The target is a probable nitrogen regulatory IIA protein from Puniceispirillum: MTDGSFIEQQQILVGLKVNSKKHLIEALCAEAAKAHKIESRDLCAAVMKRERLGSTGVGNGVAIPHAAINSVDEPIAVMAILDSPVAFDAADGRDVDIACLVIGPEASDQAQLQMLSSVSQVLRKATNCSKLRAAQTAAEALMAIQNITQSKAA

The starting design is a 63-residue minibinder: SKKEKLKKSVKHYKNYLKRFEKILEEYEKAGSDSEKEKELKKDLKWKIQILKMIIKDIEEILK

Modelled complex:
């Protein structure tokens, strides 16, 4: 459950350049929309609506912006490692440089909660975040997440 | 029903939230700054924020 199986290489943006919370959410939603029949604007509106209920900046430079929408059948994740941190009203006051967008189907609250749990477990570990921040490519970022799972394979 | 299962889940998460907040308060009252205790507080703060986020999500569904 703590492995990187929820995400693939093409779902990871390394060195993302954004200058605000809104810009970050828009960029994540644009990436999620590329592989799916969803308007990026509709994704961004749903995520911003959820964000206004309370920040999803959970601490340690990490945010998990998310929303449920009825036009998807399975959860979608997009991870970004930012070139420079942005203000996100995070719980610990720290600017965010790692974000993982989670879009879930409205039909399955369980699927979205399971994805949020998986993302949380990976990003809870300071060593994972350190490796992600050091990654120069999406492949390196994915390996950082997978190495946790592979080190337990013995 | 779906709503009844969600109501039970939110009650369960709120109980964990109260438990973790009390443990964190006890660590902060003790005033110890060992590296192990700093790591435990950091982990507790993370769990608290994740629970608050999930509780907010479920409460919006129940509206």
């Amino acid at each position: 459950m703590t492995d990187g199986s929820f995400i693939e290489q093409q779902q990871i943006l390394v060195g993302l350049k954004v200058n605000s919370k809104k810009h970050l959410i828009e960029a994540l939603c644009a990436e999620a929309a590329k592989a799916h029949k969803i308007e990026s604007r509709d994704l961004c509106a749903a995520v911003m609506k959820r964000e206004r209920l309370g920040s999803t900046g959970v601490g340690n430079g990490v945010a998990i912006p998310h929303a449920a929408i009825n036009s998807v059948d399975e959860p979608i994740a997009v991870m970004a490692i930012l070139d420079s941190p942005v203000a996100f009203d995070a719980a610990d006051g720290r600017d965010v440089d790692i974000a993982c967008l989670v879009i879930g189907p409205e039909a399955s609250d369980q699927a979205q909660l399971q994805m949020l749990s998986s993302v949380s477990q990976v990003l809870r570990k300071a060593t994972n975040c350190s490796k992600l921040r050091a990654a120069q490519t999406a492949a390196e970022a994915l390996m950082a997440i997978q190495n946790i799972t592979q080190s337990k394979a013995a | 029903s779906k709503k009844e299962k969600l109501k039970k889940s939110v009650k369960h998460y709120k109980n964990y939230l109260k438990r973790f907040e009390k443990i964190l308060e006890e660590y902060e009252k003790a005033g110890s700054d060992s590296e192990k205790e700093k790591e435990l507080k950091k982990d507790l703060k993370w769990k608290i924020q994740i629970l608050k986020m999930i509780i907010k999500d479920i409460e919006e569904i129940l509206k």

The binder's second helix lies across a site made of target helices, loops and a strand. In the middle, binder W46, Q49, I50, M53 and I54 cover a largely nonpolar patch that includes target T56, V58, A91 and L113. At one end, binder D43 forms a salt bridge with target R124. At the other, binder D57 pairs with target R50 and H66, while binder K56 and E60 rest against target L53.

All structures here are modeled, so read every effect on binding as a prediction rather than a measurement. Mutations are always in the binder, and each trial is compared with the working design, the best so far, which is initially the starting sequence.

The first trial, L6V/D43N, seems to hurt predicted binding. Neutral asparagine cannot keep the salt bridge to target R124 and only grazes it, while valine gives up the faint contact of L6 with target D109. The lost charge pair is the likelier cause, though the mutations are not separated.

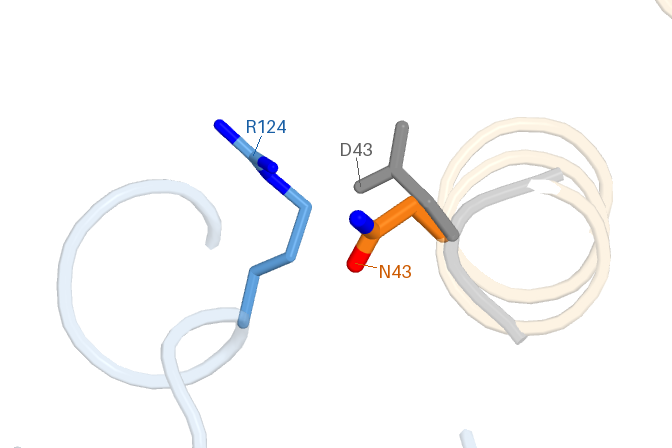
D43N beside target R124, with the old side chain gray, the new one orange and target residues blue. The close-ups each come from a single predicted structure, whose polar contacts are dashed; the description keeps to bonds found in a majority of the models.

For Q49L/M53V/D57E, the calculations indicate that complex formation is strongly disfavored. No reliable placement emerges, so we can reason only from the old contacts. Binder Q49 lies against target V58 and A91, M53 reaches target T56 and H66, and D57 bonds to target R50 and H66. Short, branched valine may fall short of methionine's reach, and the longer glutamate may misplace the charge.

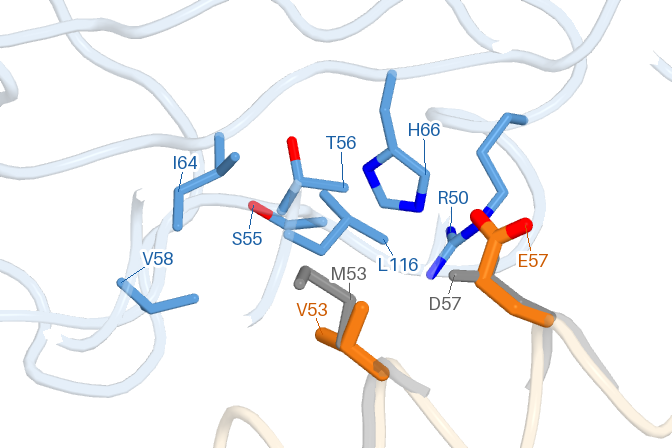
D57E and M53V laid onto the earlier pose, near target R50, T56 and H66.

With L6W/I50P/E60K, predicted affinity is severely compromised, and the binding arrangement is again uncertain. Binder I50 normally sits against target V58 and S120. Proline there would remove bulk and a helical backbone hydrogen bond, making it a plausible culprit, although the larger residue at 6 and the charge reversal beside target L53 could contribute.

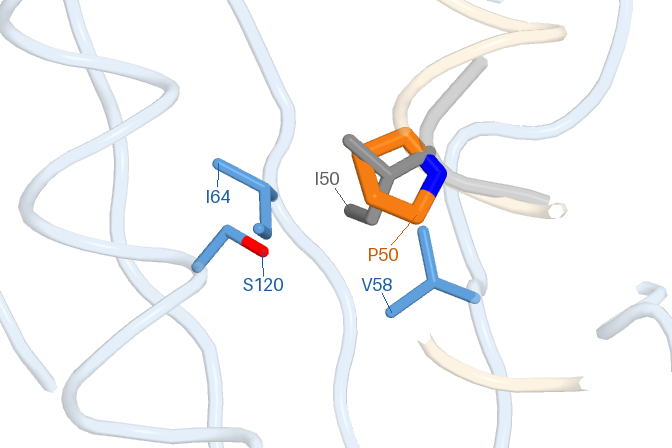
I50P laid onto the earlier pose, with target V58, I64 and S120.

Modeled binding after K2Q/I54A/D57E deteriorates sharply, leaving no trustworthy complex. Binder K2 only skims target A107 and D109, so suspicion falls on the others: alanine offers little to replace I54 against target L113, and glutamate may upset the fit to target R50 and H66.

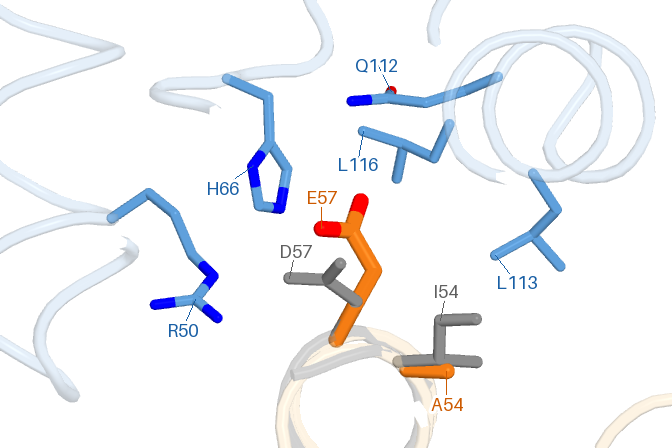
D57E and I54A laid onto the earlier pose, near target R50, H66 and L113.

Once D43L/E60D is made, the predicted interaction is undermined. Leucine still touches target R124, but without a salt bridge, and aspartate at 60 keeps the contact with target L53. This suggests that nonpolar contact is a poor substitute for an acid at 43.

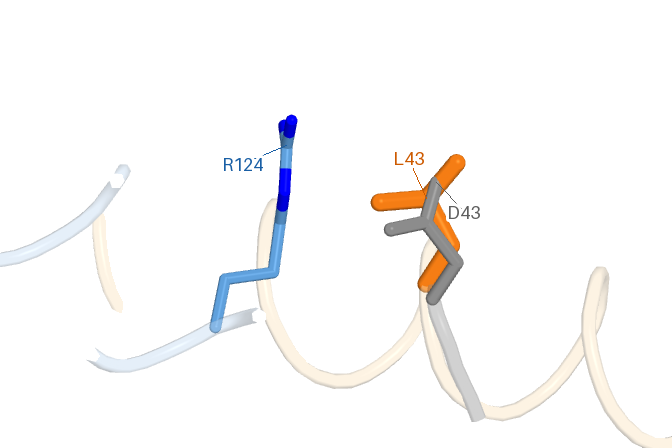
D43L next to target R124.

For the D43N/E60P/I61T variant, computed affinity falls steeply. Asparagine again gives up the bridge to target R124, and positions 60 and 61 let go of target L53 and D109. Both ends of the interface loosen, and proline may also fray the helix.

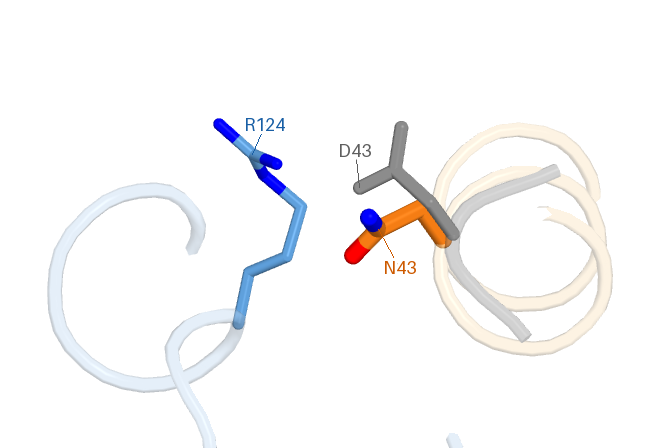
D43N and target R124.

D43R/Q49E/I61P appears to weaken binding in the model. Arginine puts a positive charge against target R124, and proline loses the contact with target D109. Glutamate at 49 lies against target V58 and A91 just as glutamine does. Binder K56 gains a hydrogen bond to the backbone of target L53, and K47 no longer crowds target R124, but these apparently do not compensate.

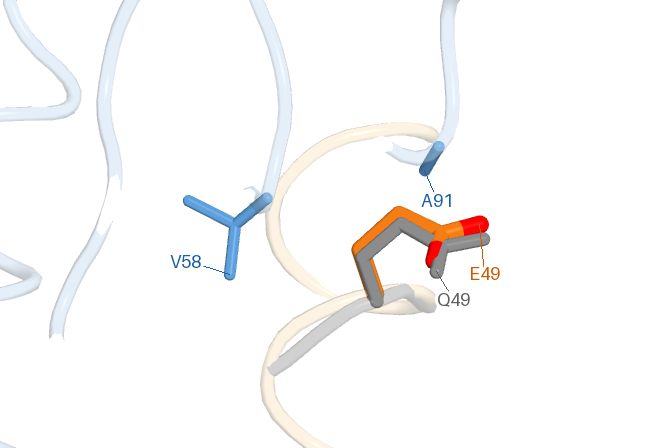
Q49E with target V58 and A91.

The calculations indicate that K47Q/D57N disfavors complex formation. Glutamine removes a like charge near target R124 while touching it, which looks harmless. Asparagine at 57 hydrogen-bonds to target R50 and H66 but cannot form the salt bridge, so the charge of D57 probably matters as well as its shape.

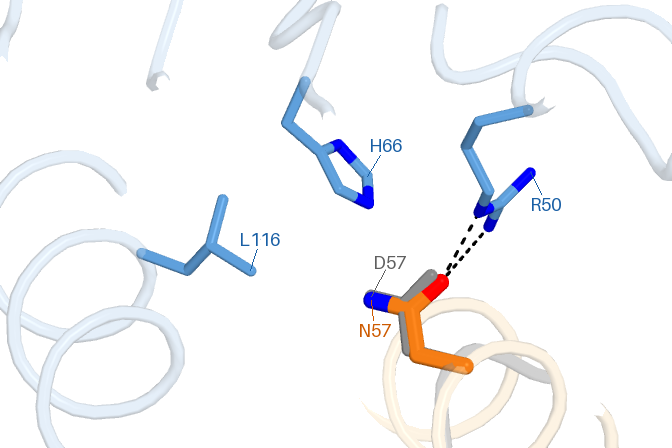
D57N with target R50, H66 and L116.

Predicted affinity for M53L/K56S is heavily compromised. Leucine still meets target T56 and H66, but the backbone-mediated hydrogen bond between position 53 and target R50 disappears. Serine is too short to replace K56, whose long side chain lies along target R50 and L53. Either mutation could be responsible.

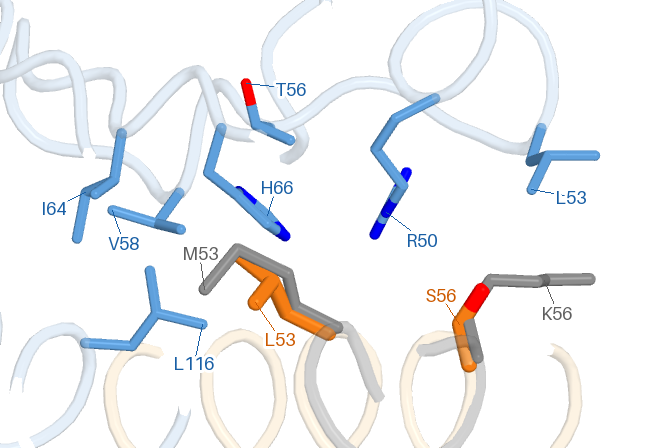
M53L and K56S among target R50, L53, T56 and H66.

After I50Y/M53P/D57S, modeled binding deteriorates badly, and the binder finds no convincing position. Tyrosine may crowd target V58 and S120, proline interrupts the helix opposite target T56 and H66, and serine removes the charge facing target R50. Their shares cannot be told apart, and the starting sequence remains the working design.

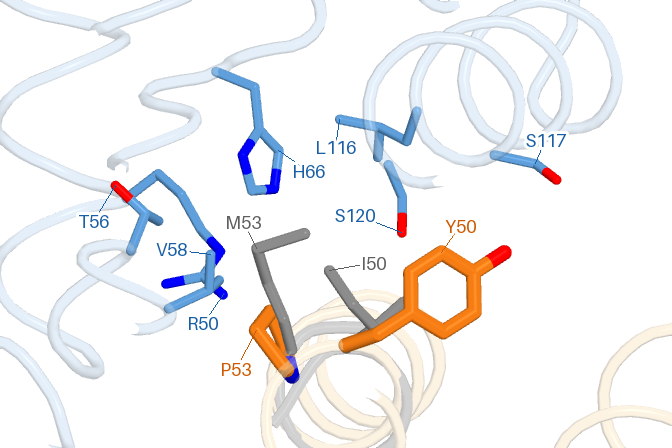
M53P and I50Y laid onto the earlier pose, near target T56, V58, H66 and S120.

Once K2E/L40K is made, the predicted interaction is strengthened. The contacts do not explain why: position 2 loses its faint touch on target A107 and D109, and position 40 has no lasting target contact before or after. An indirect effect on the binder's helices is possible. Both mutations enter the working design.

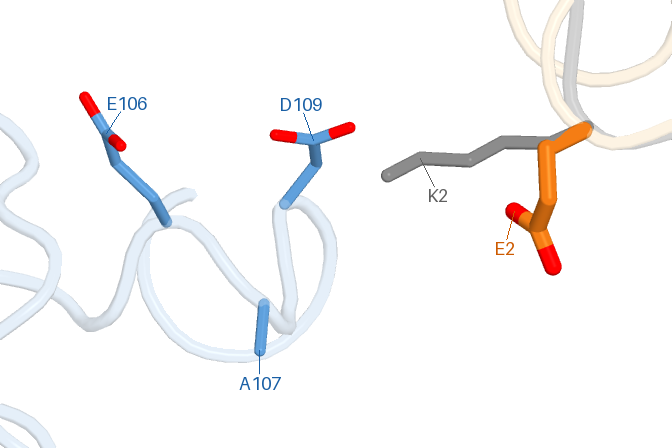
K2E near target E106, A107 and D109.

For the E2R/W46V/I61K variant, computed affinity rises. Binder R2 and K61 each form a salt bridge with target D109, an acid that previously faced isoleucine. Valine at 46 gives up tryptophan's contacts with target V62, S120 and L123, including the hydrogen bond to S120, but keeps V58 and R124 and adds G59.

Nearby, binder K42 now meets target N60, and D43 trades its bridge to target R124 for contact with K125 and a hydrogen bond to the backbone of A126. Better charge pairing and a reseated helix could both contribute. All three mutations are carried into the working design.

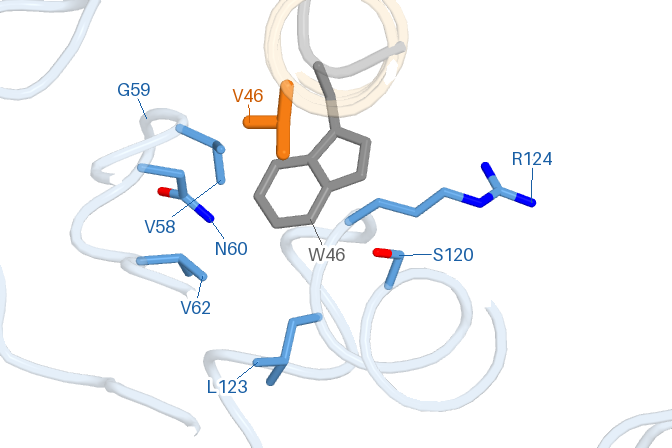
W46V among target V58, G59, V62, S120, L123 and R124.

R2L/I54L/K56P seems to hurt predicted binding greatly, with no dependable placement. Leucine at 2 cannot bridge to target D109, and I54L reshapes a side chain that now only brushes target L113. Proline probably distorts the helix where K56 lies against target L53 and hydrogen-bonds to its backbone.

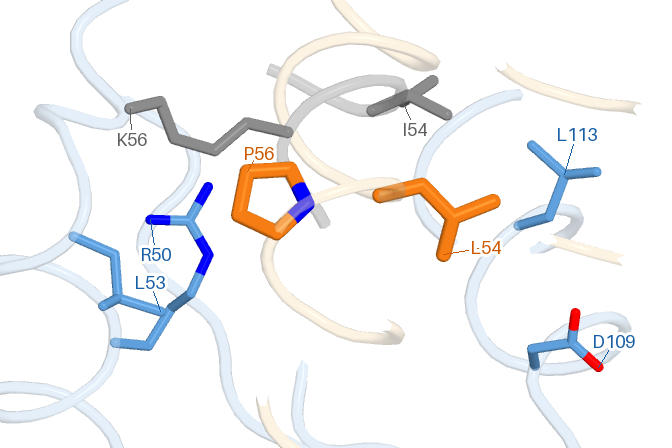
K56P and I54L with target R50, L53, D109 and L113.

The calculations indicate that D43E/I50V is roughly neutral toward complex formation. Glutamate forms salt bridges with target R124 and K125 in place of the hydrogen bond to A126. Valine keeps target V58 and S120 but loses I64 and R124, while binder M53 also leaves target I64 and K42 leaves target N60. Gains and losses may cancel, and the working design stays as it is.

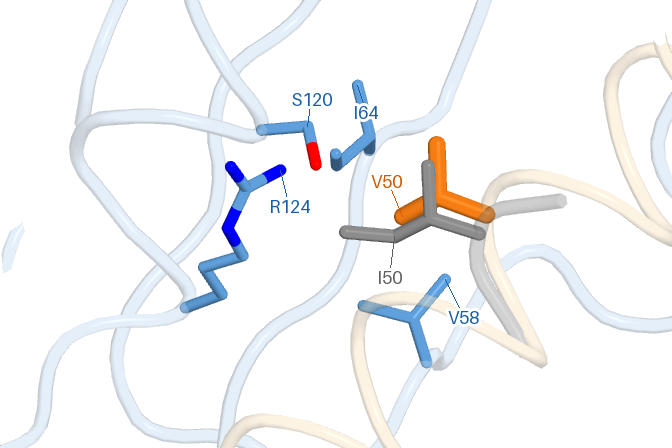
I50V with target V58, I64, S120 and R124.

Predicted affinity for Y13F/K47M is essentially unaltered. Position 13 just grazes target L113 with or without its hydroxyl. Methionine keeps the contact with target R124 while removing the like charge, which suggests that this repulsion costs little. Neither mutation is kept.

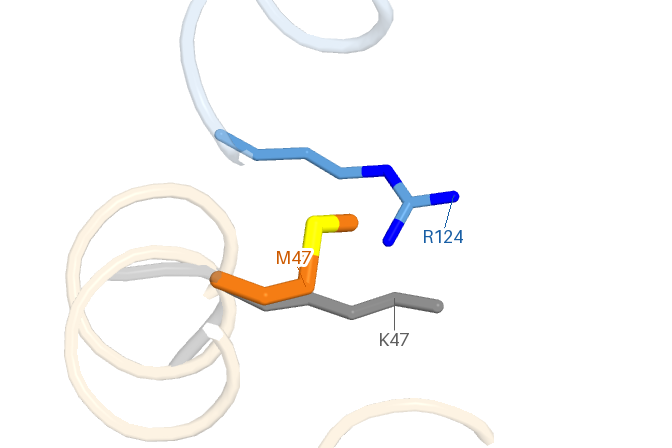
K47M beside target R124.

Modeled binding after R2W/L6D/I54A deteriorates markedly. The binder shifts: tryptophan rests on target A107 instead of bridging to D109, aspartate at 6 brings a negative charge close to D109, and alanine only skims target L113. Binder S9 and Y13 gain hydrogen bonds to target D109, but K42 and D43 lose their contacts with target N60 and K125. Replacing attraction with repulsion near D109 is a likely contributor.

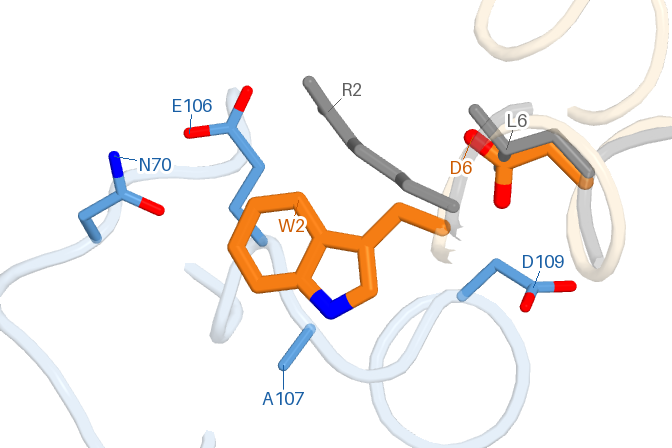
R2W and L6D near target E106, A107 and D109, with the old binder laid onto the new pose.

Once L6F/K42S/D57E is made, the predicted interaction is severely undermined, and no credible complex forms. Phenylalanine adds bulk beside target D109, and serine shortens the side chain that meets target N60. Glutamate again replaces the aspartate paired with target R50 and H66. Every variant carrying D57E has fared this way, although always with other mutations.

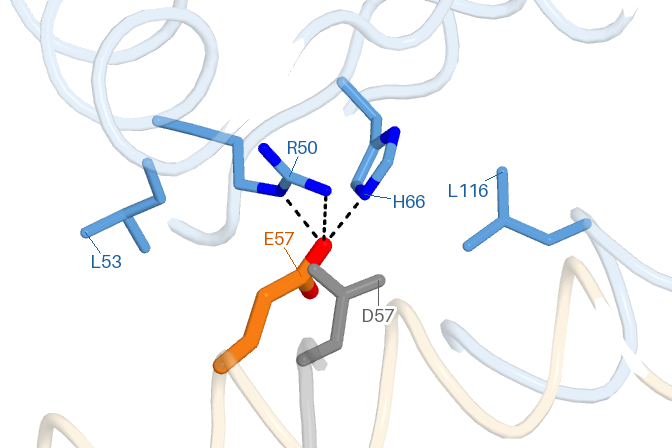
D57E with target R50, L53, H66 and L116.

The best design overall differs from the start by K2R/L40K/W46V/I61K. It is predicted to bind far better, with a confidently modeled interface: SRKEKLKKSVKHYKNYLKRFEKILEEYEKAGSDSEKEKEKKKDLKVKIQILKMIIKDIEEKLK

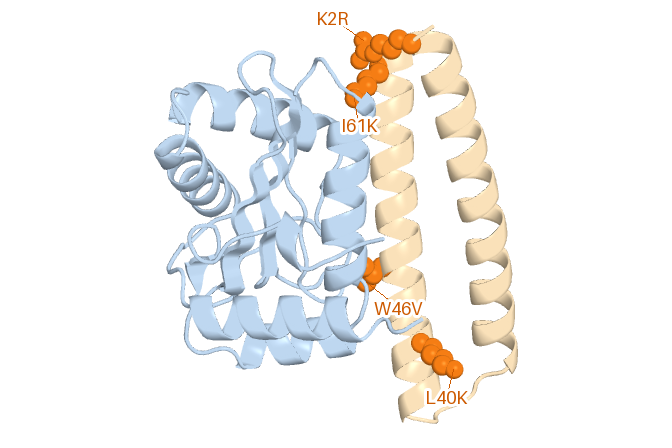
The final complex, with the target pale blue, the binder pale orange and side chains that differ from the start as orange spheres.

Since no mutation is tested alone, what this target wants must be inferred from combinations. The predictions favor an unbroken second helix with a nonpolar center: binder V46 and I50 against target V58, M53 reaching target T56, I64 and H66, and isoleucine retained at 54. Binder Q49 covers target V58 and A91, and the long side chains of K56 and E60 lie against target L53.

Around that center, the predictions favor complementary charges: aspartate at binder 57 for target R50 and H66, an acid at 43 near target R124 and K125, and basic residues at 2 and 61 for target D109. Lysine at 40 comes with a predicted gain that remains unexplained, while positions 13 and 47 appear more tolerant. The models argue against proline in the second helix, an acid at 6 facing target D109, loss of the acid at 43, and replacement of M53, K56 or D57, even by a chemically similar residue at 53 or 57.